A phenylalanine near the N terminus of the target, an FHA domain-containing protein from Gammaproteobacteria, lay where all three binding loops of the starting nanobody met. All structures and outcomes were computed rather than measured, and may be mistaken.

Target sequence: MAKFSVYSIGRSAEVDVQLSDSTVSRSHAELLITADGKYYLSDCNSSAGTYVVKGATKTAIKQAYVEQLDSLCFGDYQVTLQQLLSKIEQGSKLAKQLEPSAKDELPSGPVHRDPSSGEIIGDK

Starting nanobody: QVQLVESGGGVVQTGDSLMLSCTVSGHTSGIKLSGWFRQTPRKQREFVAAITSRAGNTIYGNSVKGRFTVSRDNAKNMVYLRMNSLKPEDTAVYFCAVTLGKPDIDLTPESIDYWGQGTQVTVSS

Predicted starting complex, target first:
Amino acid sequence: MAKFSVYSIGRSAEVDVQLSDSTVSRSHAELLITADGKYYLSDCNSSAGTYVVKGATKTAIKQAYVEQLDSLCFGDYQVTLQQLLSKIEQGSKLAKQLEPSAKDELPSGPVHRDPSSGEIIGDK
Amino acid sequence: QVQLVESGGGVVQTGDSLMLSCTVSGHTSGIKLSGWFRQTPRKQREFVAAITSRAGNTIYGNSVKGRFTVSRDNAKNMVYLRMNSLKPEDTAVYFCAVTLGKPDIDLTPESIDYWGQGTQVTVSS
């Protein structure tokens, strides 16, 4: 049985992860946590953008896989993915995507990753 | 309440393409995921494809990846399933489905909050 999580991120009180910064759009970004524990971050056409920071380099993204130690910016709000996940864990239960499930496993069955993308998301 | 109405089913031949549509109406603001399941007699509903409501990320079942494409038009409150390279084993009743609210999503029939009535797709050999 395949499980994954979808967390909306933004300034609105209606999102799953609320960020209190005026540069953050009401519906700013979406974090997908796949059944095999990968993190896929997508920008939801935010006004100030979504970025991954590596060293001094701040790279705008539309969608990208990210790692727990990556520093992320939602507009001017900067947080590591690890810190963001801690916020989620305190406010909601993080699904255990790697637990044994029933017999039907989409993420653990034959991998249908597009060779061009390699993800469970829509390609392109 | 959310209402889902499918259309576009029919009888086609092996190798044909078909597009299903789902009109989503009612109180839609809480929808996290929209998508499609299918069912043959004697079997449980099988996950086909889904799309997230905010970013439009897509997820596909193993048997349809590469052949089917799920998409949405939020302005029209529509969810689509384009089915290419159809096979006799794709014959089933196809159901539009949505989940609400919770971030944790389980792609089982028991986790679906609202279903459409279903539309029959029959693929002749």

Numbering is sequential along each chain, and residues belong to the binder unless marked as the target's.

## Trial 1

K32->R, L100->Q and P103->V were tried together. In CDR1, K32 bonded to the backbone of target V6 and formed a salt bridge with target D16. In CDR3, P103 paired backbones with target V6 and rested on target Y7, while L100 made no lasting contact. The model suggested that these mutations would improve binding, and all entered the baseline. The new residues kept the same contacts, leaving the gain unexplained.

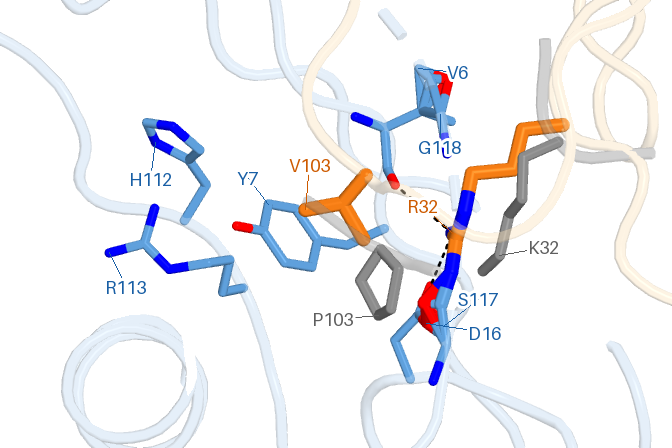
P103->V and K32->R near target V6, Y7 and D16, with old side chains gray, new ones orange and target residues blue. Each close-up shows one of several predicted models, with close polar atoms joined by dashes; the discussion ignores those that don't recur across predictions.

## Trial 2

I105->L altered a CDR3 residue that met target F4 through both backbone pairing and packing. The predicted verdict was an impaired binder. Leucine retained both contacts, so the cost may reflect isoleucine's shape or its greater preference for an extended backbone.

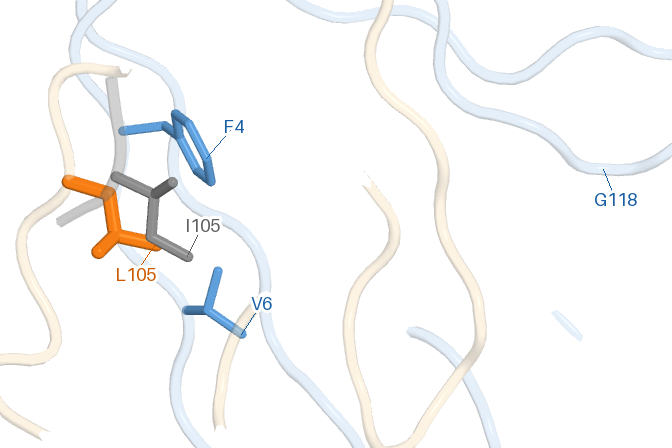
I105->L beside target F4 and V6.

## Trial 3

T108->I changed the CDR3 residue lying against target M1. With it included, the nanobody was expected to outbind the baseline, and it was kept. The pose shifted, and L107 gained a backbone hydrogen bond with target A2. Isoleucine still touched the methionine, whose nonpolar side chain it probably suited better than threonine had.

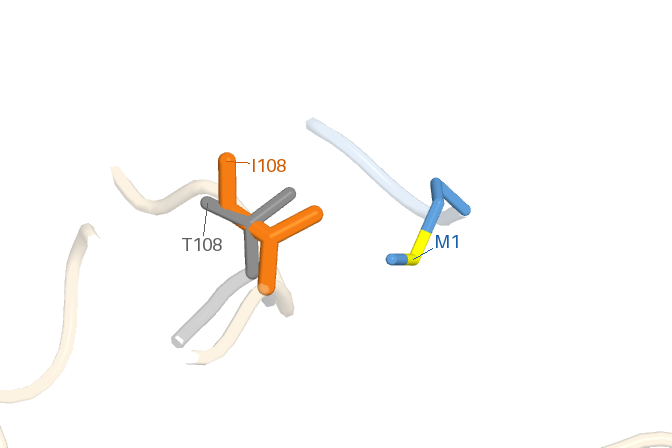
T108->I beside target M1.

## Trial 4

V103->L and I108->V changed the residues contacting target V6 and Y7, and target M1, respectively. In predicted binding, the pair was a large step backward. Those contacts survived in a shifted pose, and L103 also reached target D16. A longer nonpolar chain may have crowded that carboxylate, although neither mutation was isolated.

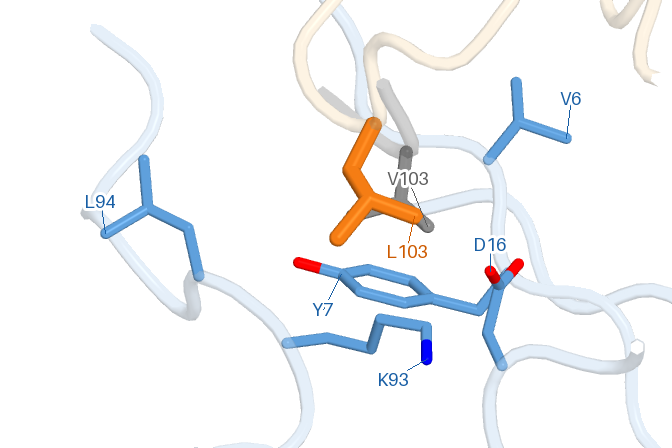
V103->L near target V6, Y7 and D16, with the old binder overlaid on the new pose.

## Trial 5

R54->T was combined with V103->F. In CDR2, R54 lay against target S8 and hydrogen-bonded to target S27, while V103 rested on target Y7. Modelled binding was severely impaired. T54 touched target E30 and C44 instead, F103 reached target D16, and R32 lost its bond to target V6. Lost hydrogen bonds or added bulk could have been responsible.

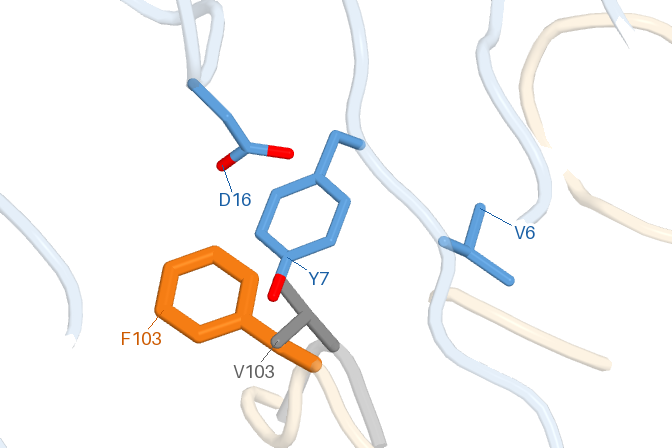
V103->F near target V6, Y7 and D16.

## Trial 6

L33->A, T52->R and S53->R came together. L33 in CDR1 contacted target F4. In CDR2, T52 touched target V6 and hydrogen-bonded to target E30, which S53 only grazed. If made, these mutations would be expected to compromise binding badly. No reliable pose emerged; arginine may have been too large for the space around T52.

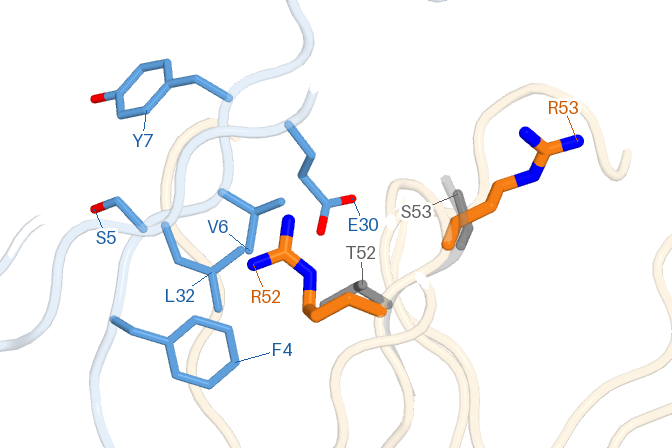
T52->R and S53->R overlaid on the earlier pose, near target F4, V6 and E30.

## Trial 7

S53->R was tried alone, at the fringe of target E30. The computed verdict was a roughly equivalent binder, and the baseline stood. R53 found no stable partner, and as the pose shifted, N57 reached target L32 while I105 left target V6. This tolerance suggested that trial 6 had suffered mainly from its other mutations.

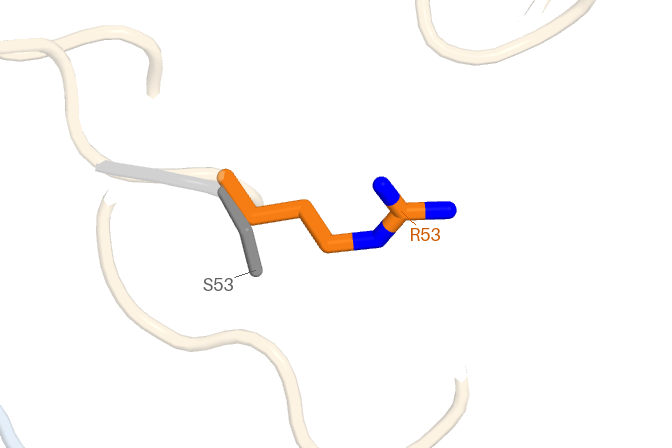
S53->R, with the old binder overlaid on the new pose and no target residue near enough to draw.

## Trial 8

D104->R and I108->T replaced CDR3 residues that hydrogen-bonded to target S5 and touched target M1, respectively. With both included, the binder was predicted to fall far below the baseline. R104 merely brushed target K3, F4 and S5, T108 disengaged, and the shifted pose broke the bond between L107 and target A2. Reversing trial 3 probably explained part of the loss.

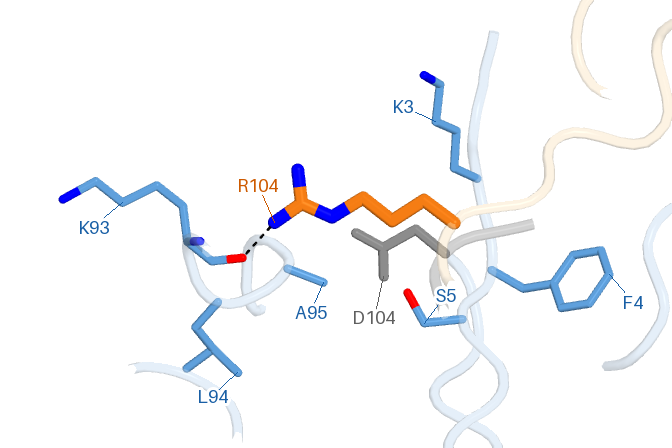
D104->R near target K3, F4 and S5, with the old binder overlaid on the new pose.

## Trial 9

T52->A, I105->F and L107->M changed a hydrogen-bond partner of target E30 and two CDR3 side chains against target F4. For modelled binding, this was a major setback. The binder could not be placed with confidence, so a missing hydroxyl and crowding around target F4 remained only possible causes.

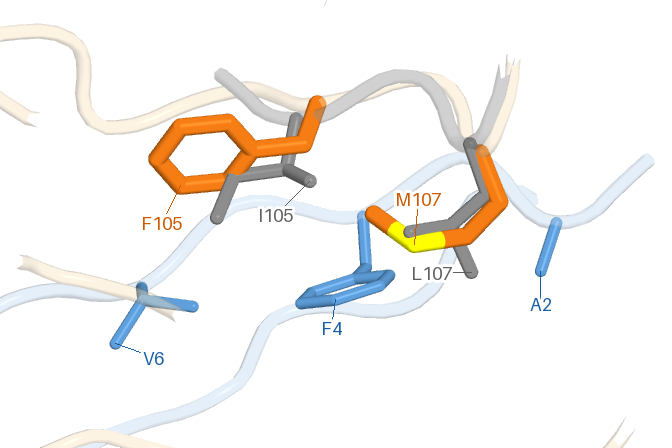
I105->F and L107->M overlaid on the earlier pose, near target A2, F4 and V6.

## Trial 10

T52->V, N57->R and I105->V were combined. T52 and N57 hydrogen-bonded to target E30, N57 also engaged target S42 and Y40, and I105 touched target F4 and V6. Predicted binding was much weaker. In a shifted pose, V52 and R57 made none of those hydrogen bonds, and V105 lost target V6. Disruption of the polar network probably contributed.

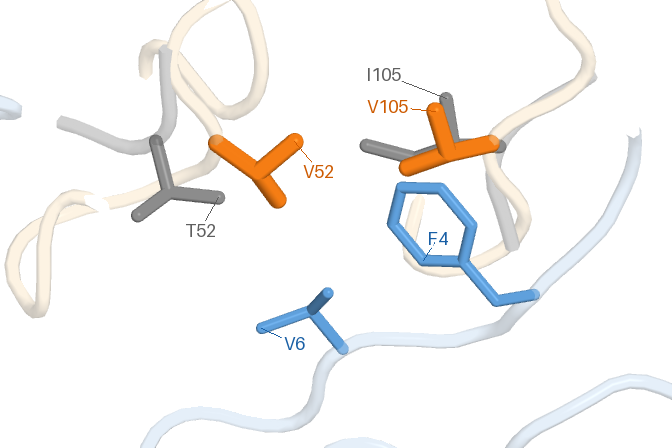
I105->V and T52->V near target F4 and V6, with the old binder overlaid on the new pose.

## Trial 11

T52->N, A55->I and I59->A all fell in CDR2, where T52 and the A55 backbone bonded to target E30 and I59 touched target F4. The model indicated that binding would be greatly compromised. It gave no dependable pose, but extra bulk near the glutamate and reduced cover for the phenylalanine were plausible causes.

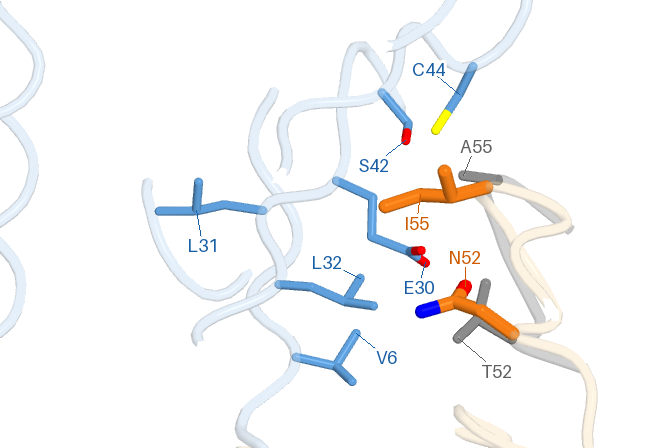
A55->I and T52->N overlaid on the earlier pose, near target V6, E30 and C44.

## Trial 12

N57->D, I59->R and D104->L replaced partners of target E30, F4 and S5, respectively. The predicted verdict was a heavily impaired binder. The pose moved, and D57 bonded to target S42 and Q63 but put its negative charge beside target E30. R59 still touched target F4, while L104 lacked the bond to target S5. Charge repulsion was one likely contributor.

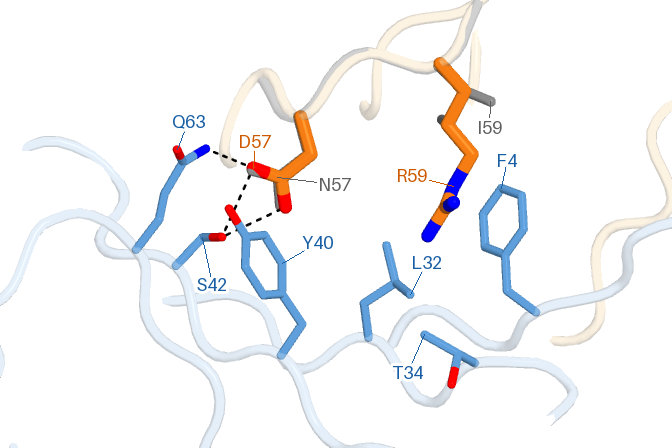
N57->D and I59->R near target F4, Y40, S42 and Q63, with the old binder overlaid on the new pose.

## Trial 13

R32->E, T52->W and N57->F changed the salt-bridge partner of target D16 and two hydrogen-bond donors to target E30. Carrying all three, the binder was expected to trail the baseline by a wide margin. No trustworthy pose was found. Placing an acid near one target carboxylate and bulky rings near another was probably unfavorable.

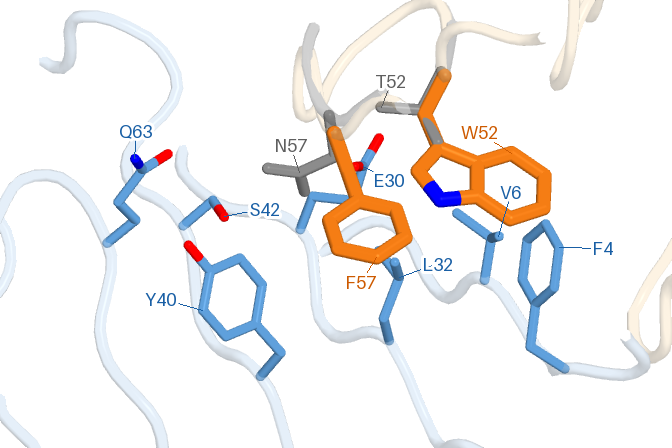
N57->F and T52->W overlaid on the earlier pose, near target E30, Y40 and S42.

## Trial 14

R32->F and D104->N replaced the residues bonded to target V6 and D16, and to target S5. In computed binding, the pair was a steep decline. The pose was uncertain. Phenylalanine cannot form the salt bridge, which may have mattered, but the two effects were not separated.

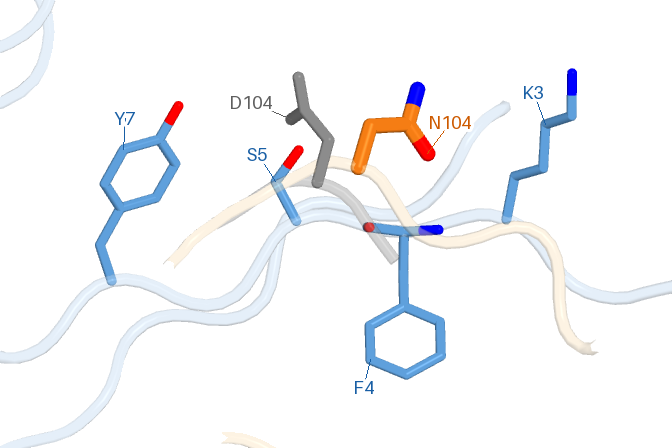
D104->N overlaid on the earlier pose, near target K3, S5 and Y7.

## Trial 15

V103->I enlarged the residue that paired with target V6 and rested on target Y7. Binding was predicted to be impaired. I103 kept both contacts and added target S5 as the pose shifted. Together with the leucine and phenylalanine variants, this suggested little room beyond valine.

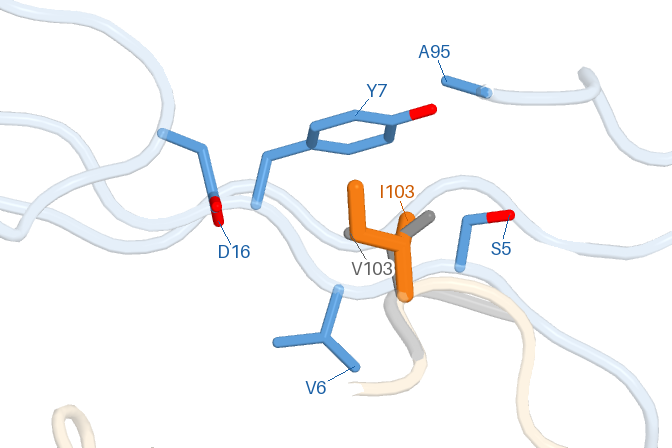
V103->I near target S5, V6 and Y7, with the old binder overlaid on the new pose.

## Trial 16

L33->V and S53->R changed residues that touched target F4 and skimmed target E30, respectively. If both were made, binding would be expected to improve, and they joined the baseline. V33 stayed on target F4, R53 had no lasting contact, and the shifted pose brought R32 against target V6. Since S53->R alone was about neutral, the smaller valine probably drove the gain, perhaps by letting CDR1 settle closer.

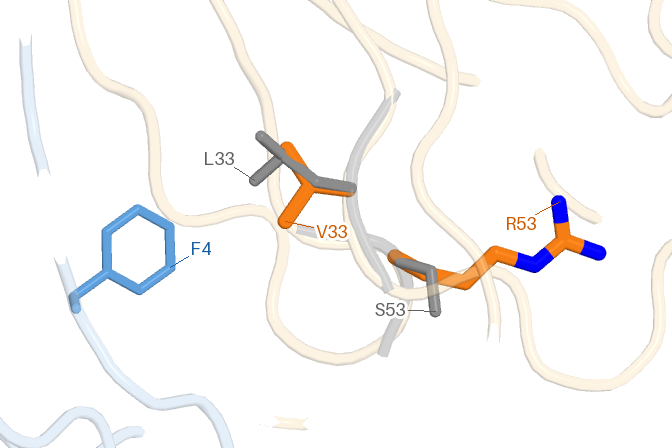
L33->V and S53->R with target F4, the old binder overlaid on the new pose.

## Trial 17

R32->S, N57->Q and V103->F changed partners of target D16, E30 and Y7, respectively. The modelled verdict was a far weaker binder. The pose shifted, S32 disengaged, and K102 took over both its salt bridge and the backbone pairing of position 103 with target V6. Q57 kept its bonds to target E30 and S42 and added contacts, which apparently did not offset the rearrangement.

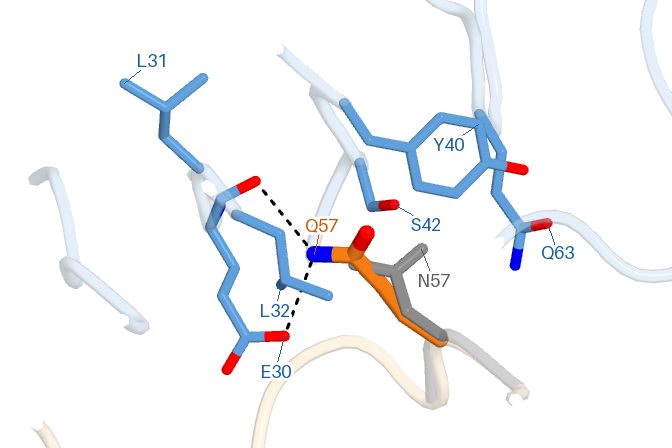
N57->Q near target E30, L32, Y40 and S42, with the old binder overlaid on the new pose.

## Final design and target preferences

The best design came from trial 16 and was predicted to bind far better than the start. It carried K32->R, L33->V, S53->R, L100->Q, P103->V and T108->I.

Final sequence: QVQLVESGGGVVQTGDSLMLSCTVSGHTSGIRVSGWFRQTPRKQREFVAAITRRAGNTIYGNSVKGRFTVSRDNAKNMVYLRMNSLKPEDTAVYFCAVTQGKVDIDLIPESIDYWGQGTQVTVSS

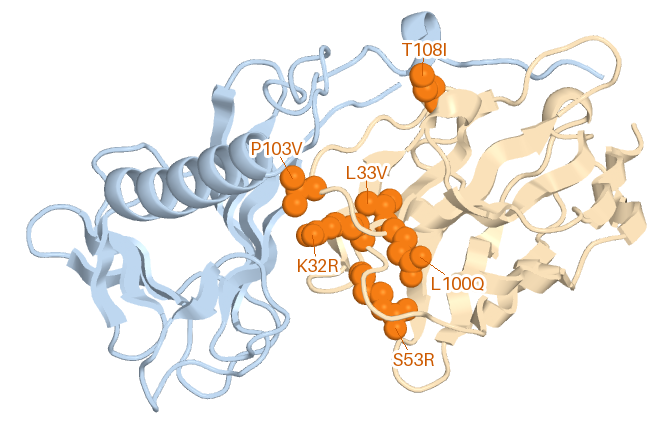
The final complex, with the target pale blue, the binder pale orange and side chains that differ from the start as orange spheres.

The predictions favored a CDR3 running along the target's N-terminal strand, with V103, I105 and L107 pairing backbones with target V6, F4 and A2. They preferred branched aliphatic side chains of closely matched size: valine at 103, isoleucine at 105, and isoleucine at 108 against target M1. V33, I59, I105 and L107 together covered target F4.

Around this core, the favored designs kept a positive residue at 32 for target D16, D104 for target S5, R54 for target S27, and compact donors for target E30 in T52, N57 and the A55 backbone. Position 53 tolerated arginine. The predictions disfavored enlarging residue 103 or placing leucine at 105. They also argued against removing the positive charge at 32 or bringing bulk or negative charge near target E30, although that evidence came only from combined mutations.